A minibinder against an AsnC-type helix-turn-helix protein

The surface covered by the starting binder combined exposed leucine, methionine and tyrosine side chains with a lysine on one flank and a glutamate on the other. It belonged to an HTH asnC-type domain-containing protein from Candidatus Woesearchaeota, and the 83-residue minibinder lay across it with two helices. All structures and outcomes here were computed, and experiments might show different effects on binding.

Target sequence: MKLNERDIQLVRELRTNSRKSIALISRELGIPVSTIFDRISQMEGPVIKRYATLLDFSKMGYLLRVCYMIKSSESAKDELKDFLLMYPRTNTLMRINNGFDFYAEMVFRSMSEMEDFQERLKEQGAVAAEGHYILSEIKQEAFLSKEQTSP

Starting binder: DFFLRQRLRGLRELIEVLEERLERAAAELAAIEADDDDDPDDRRRSAEFRREEIARLRRSIAEQRRYLRRKLASAGLSVSSSQ

The binder's first helix rested on target Y133 and L135, and its second ran from target K59 past L63 to M111 and E115. Each step was compared with the incumbent, the best design so far. Edits always refer to the binder.

Where R50Q and E63H were made in the second helix, predicted affinity was preserved. Binder R50 had sat near the like charge of target K59, while E63 had touched target S110 and hydrogen-bonded to the M111 backbone. Neither replacement made steady contact, so relief of repulsion may have offset lost interactions. The starting design remained the incumbent.

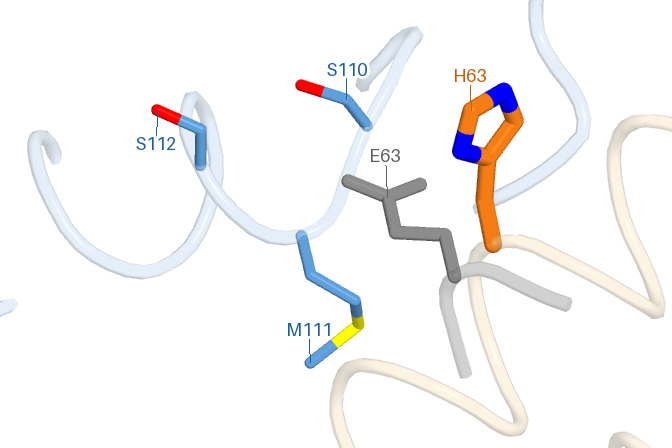
E63H beside target S110, M111 and S112, with the old side chain gray, the new one orange and target residues blue. Dashes in these pictures mark polar contacts in a single prediction; the description keeps to bonds found in a majority of the models.

Judged against the incumbent, the L11W and R50L variant had a looser predicted hold. Binder L11, in the first helix, had only grazed target M111 and Y133. Tryptophan may have been too bulky there, but the variant could not be placed reliably, leaving the cause open.

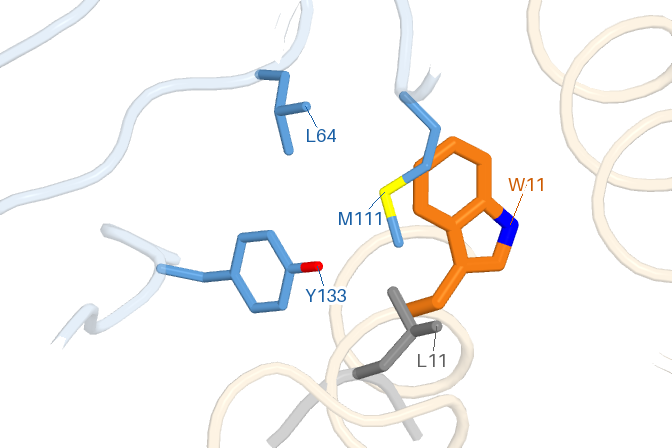
L11W with target L64, M111 and Y133.

The binder next received E13F and Y67A, and the computed outcome was essentially no change. Binder E13 had rested on target L135, and Y67 on target M111 and E115. Because the variant's position was uncertain, the tie did not show that either contact was dispensable. Neither edit was kept.

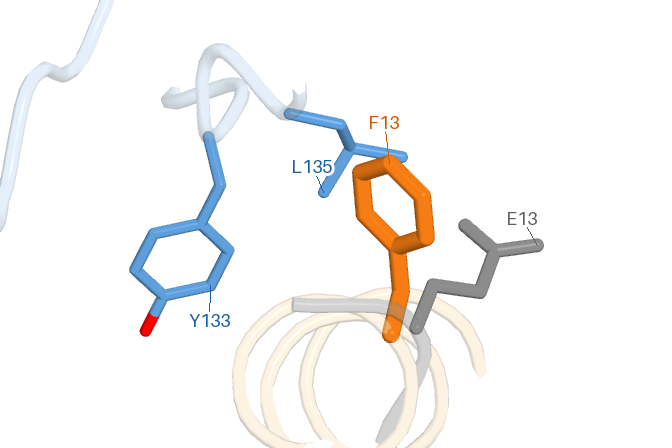
E13F near target Y133 and L135, overlaid on the earlier pose.

For predicted binding, L14R with V17I was harmful. Both original first-helix residues had leaned on target L135, and L14 also on target Y133. No dependable pose emerged, though a charged arginine would plausibly suit that nonpolar patch poorly.

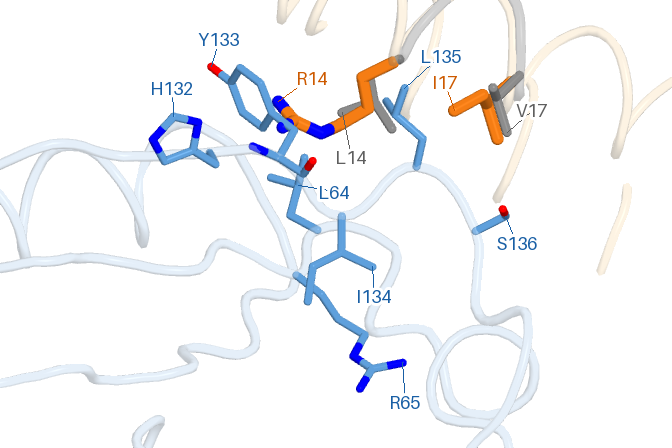
L14R and V17I near target L64, R65 and H132 to S136, overlaid on the earlier pose.

What E53H and E63D produced was much tighter predicted binding, and this variant became the incumbent. Histidine gave up a salt bridge to target K59 and lay against both S58 and K59, while the shorter aspartate kept the hydrogen bond to the target M111 backbone. The pose shifted, removing binder R50 from the vicinity of target K59. Near the binder's N-terminus, F2 gained target A126 and V127, and L4 gained target Q118. This wider interface may explain the gain, which could not be assigned to either edit alone.

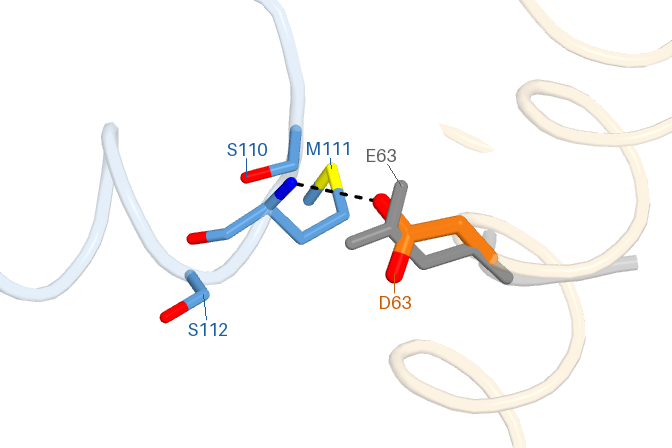
E63D with target S110, M111 and S112.

With F3L and E20A, modelled affinity slipped. Binder F3 had paired as a short strand with target V127 and A129 through backbone hydrogen bonds, whereas E20 had no steady partner. The pairing disappeared, along with contacts of binder F2 and L4. Leucine offers the same backbone groups, so the aromatic side chain may have helped hold the strand in register.

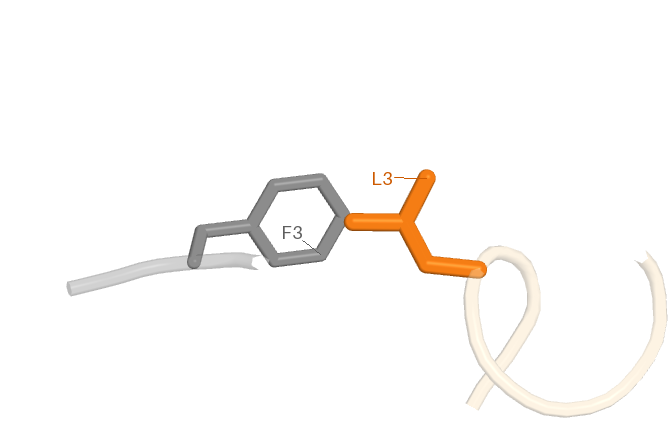
F3L, with the old binder overlaid on the new pose and no target residue near enough to draw.

Against the incumbent, the F2Y and V17L variant's predicted hold was far looser. Binder F2 had nestled against target K122 and A126 to A129, and V17 against target L135. An added hydroxyl might fit badly in the largely nonpolar site around F2, but without a reliable pose that remained conjecture.

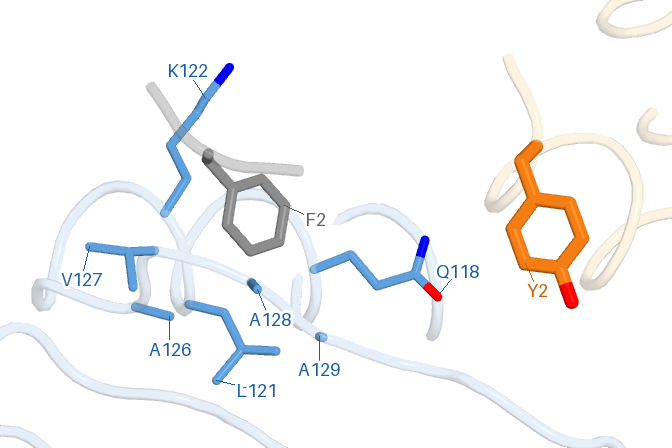
F2Y near target Q118, L121, K122 and A126 to A129, overlaid on the earlier pose.

The same positions were changed by F2E and V17A, and the computed outcome was a steep decline. Alanine still reached target L135, but glutamate found no lasting partner. Binder L4 also lost its packing, and R5 its backbone bond to target A129. The phenylalanine therefore seemed to anchor the N-terminal segment, although neither variant altered it alone.

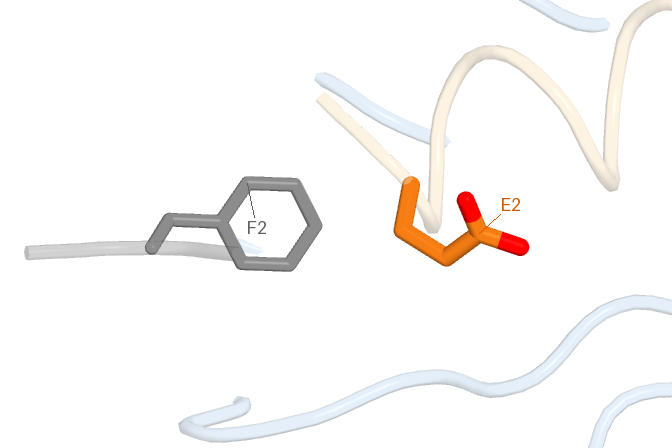
F2E, with the old binder overlaid on the new pose and no target residue within drawing range.

For modelled binding, R56F with D63E was very harmful. In the second helix, phenylalanine traded arginine's hydrogen bond to the target K59 backbone for packing on target G61 and L63. Glutamate lost the bond to target M111, the pose moved, and binder F2 left several of its partners. Giving up backbone bonds at two points along the helix may have unseated it.

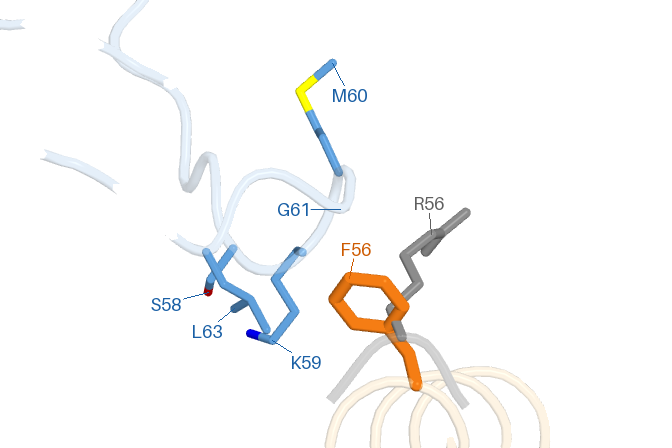
R56F with target S58 to G61 and L63.

R21M and R56Y produced tighter predicted binding, and both passed into a new incumbent. Methionine, in the first helix, gave up a hydrogen bond to the target L135 backbone and merely brushed target S58. Tyrosine spread across target K59, M60 and G61, while binder H53 gained a hydrogen bond to target S58. A flat ring suits the exposed backbone around a glycine, making tyrosine a plausible, though unproven, source of the gain.

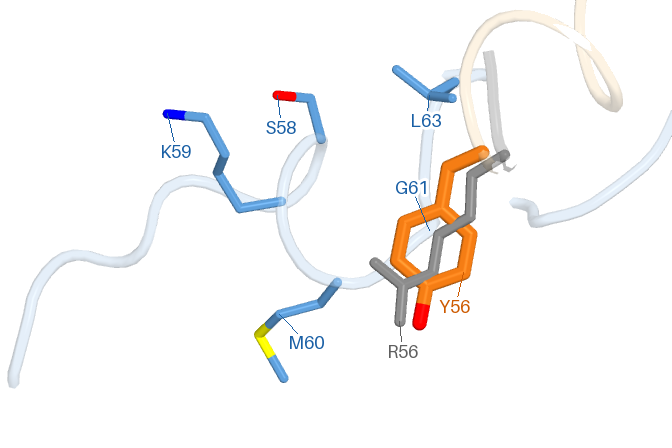
R56Y with target S58 to G61 and L63.

Where L11I and Y56T were made, predicted affinity fell. Isoleucine kept leucine's contacts with target M111 and Y133, but threonine reached only target G61. Binder H53 lost its bond to target S58, and binder L14 left target Y133. The result was consistent with position 56 benefiting from a broad side chain.

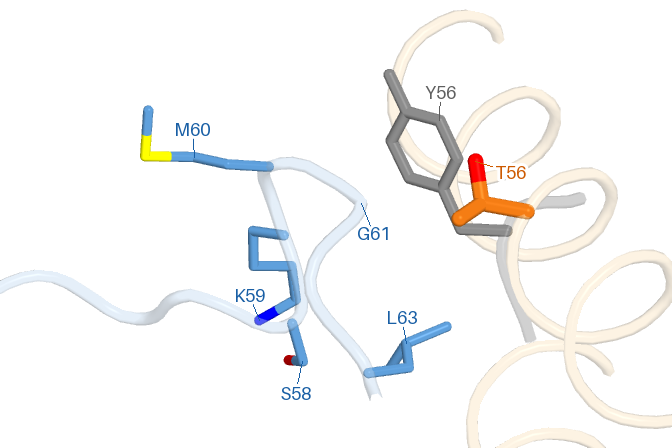
Y56T with target S58 to G61 and L63.

Set against the incumbent, the D1F and R70L variant's computed hold was neither firmer nor looser, and it was not retained. Either residue at the binder's N-terminal tip scarcely reached target V127. Leucine removed the second helix's R70 salt bridge to target E115, suggesting that this pairing contributed little.

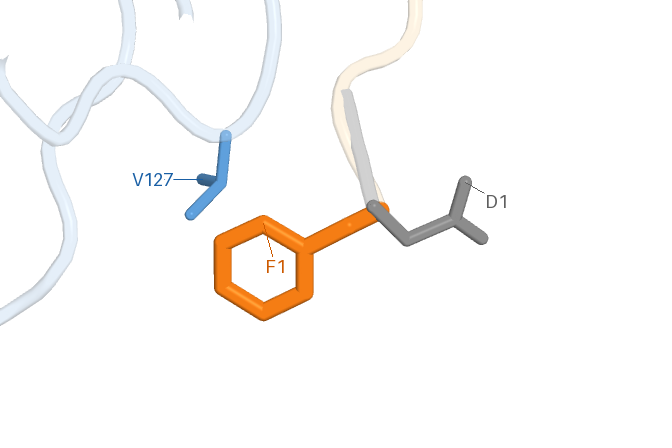
D1F with target V127.

The binder was then given R7L and D63E, and the predicted outcome was a large decline. Loop residue R7 had just skimmed target Y133, whereas leucine settled against target M114, G131 and Y133. Glutamate retained aspartate's contacts this time. However, binder F3 lost its backbone bond to target A129, and L4 lost target Q118 and A129. The new nonpolar contact may have come at the strand's expense.

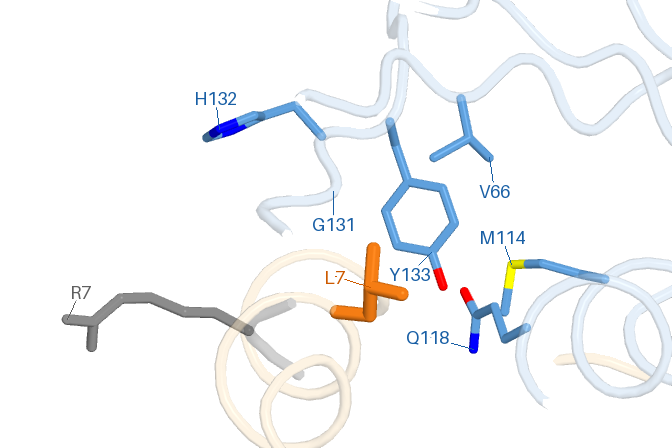
R7L with target V66, M114, Q118 and G131 to Y133.

For predicted binding, L57I with S60A was beneficial, and the pair entered the incumbent. Both second-helix positions touched target L63 before and after, so the contacts did not explain the improvement. Alanine favors helices more than serine does and presents a nonpolar face to leucine, while isoleucine may have fitted more closely.

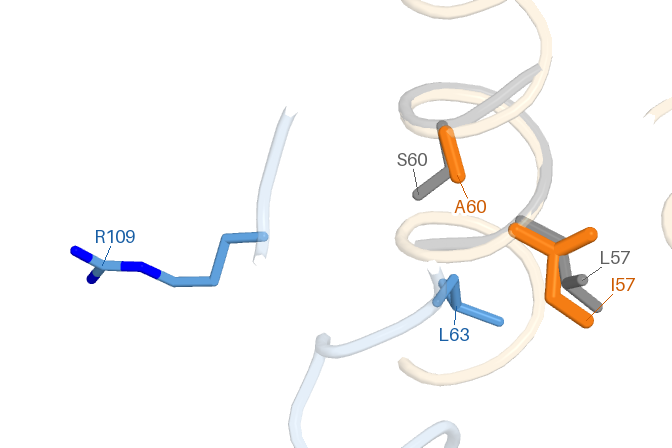
L57I and S60A with target L63 and R109.

What Y56F and I57L produced was much weaker modelled binding. Phenylalanine still covered target K59 to G61, and leucine still met target L63, yet the distant binder F2 lost target L121, K122 and A126. Local contacts gave no explanation. Tyrosine's hydroxyl or isoleucine's branching may have helped position the binder as a whole.

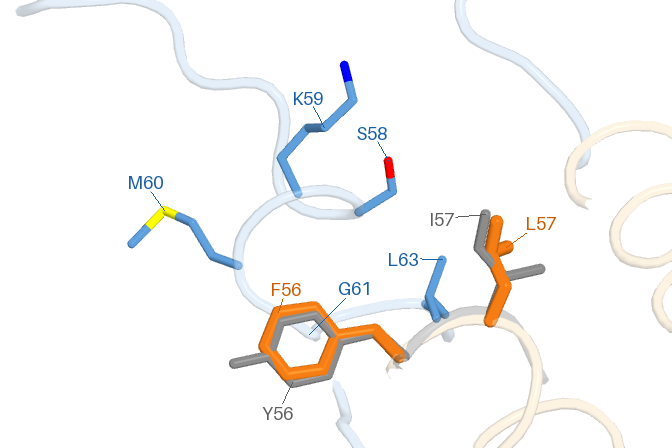
Y56F and I57L with target S58 to G61 and L63.

With Q6R and S81D, predicted affinity dropped. Binder Q6, just after the strand, had lain against target M114, G131 and Y133 and hydrogen-bonded to target Q118. Arginine kept none of this, and binder F2 again lost partners. Position 81 had no steady contact in either form, so the longer, charged residue at position 6 was the likelier cause.

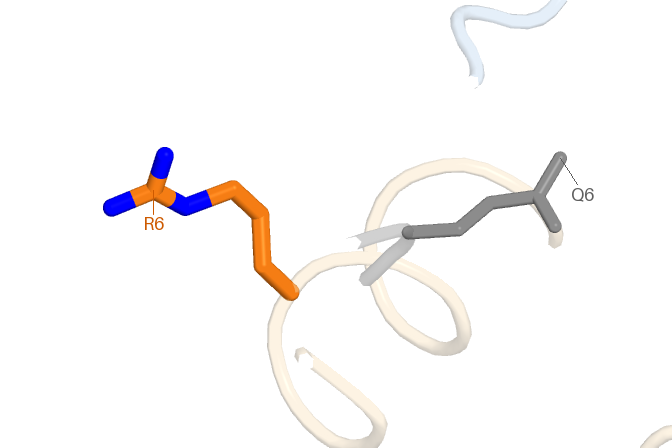
Q6R, with the old binder overlaid on the new pose and no target residue close enough to show.

Compared with the incumbent, the L4F and V17L variant had a looser computed hold. Phenylalanine kept the strand's contacts with target Q118 and A129 and added target Y68, while leucine 17 stayed on target L135. Binder F2 lost target L121, however, and Q6 lost its bond to target Q118. The larger ring may have displaced its neighbors.

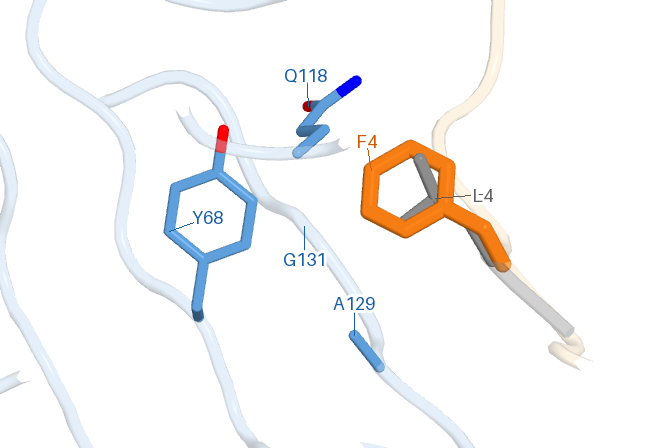
L4F with target Y68, Q118, A129 and G131.

The best design overall carried R21M, E53H, R56Y, L57I, S60A and D63 in place of E63. It was predicted to bind far better than the start, with a confidently modelled interface.

Final binder: DFFLRQRLRGLRELIEVLEEMLERAAAELAAIEADDDDDPDDRRRSAEFRREHIAYIRRAIADQRRYLRRKLASAGLSVSSSQ

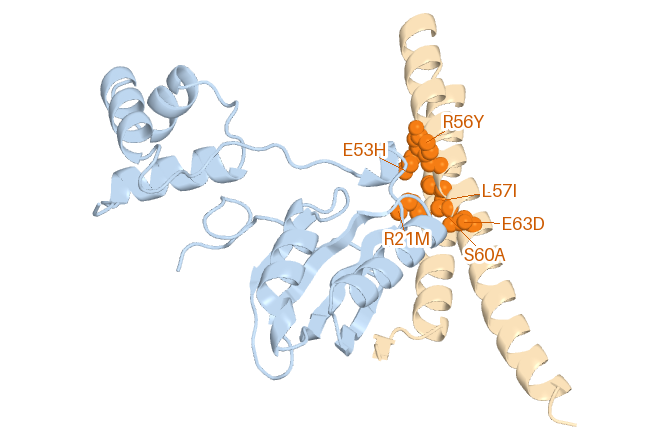
The final complex, with the target pale blue, the binder pale orange and side chains changed from the start as orange spheres.

For this target, the predictions favored a short binder strand paired with target V127, A129 and G131, supported by phenylalanines at binder positions 2 and 3, leucine at 4 and a neutral, hydrogen-bonding glutamine at 6. They favored aliphatic residues at binder 11, 14 and 17 over target M111, Y133 and L135. On the second helix, the preferred combination placed histidine 53 and tyrosine 56 against target S58 to G61, isoleucine 57 and alanine 60 against target L63, and aspartate 63 at the target M111 backbone. Since edits came in pairs, individual preferences remained inferences. The predictions argued against polar replacements at binder 2, arginine at 6 or 14, extra bulk at 4 or 11, a return to glutamate at 63, and any new contact gained by loosening the N-terminal segment.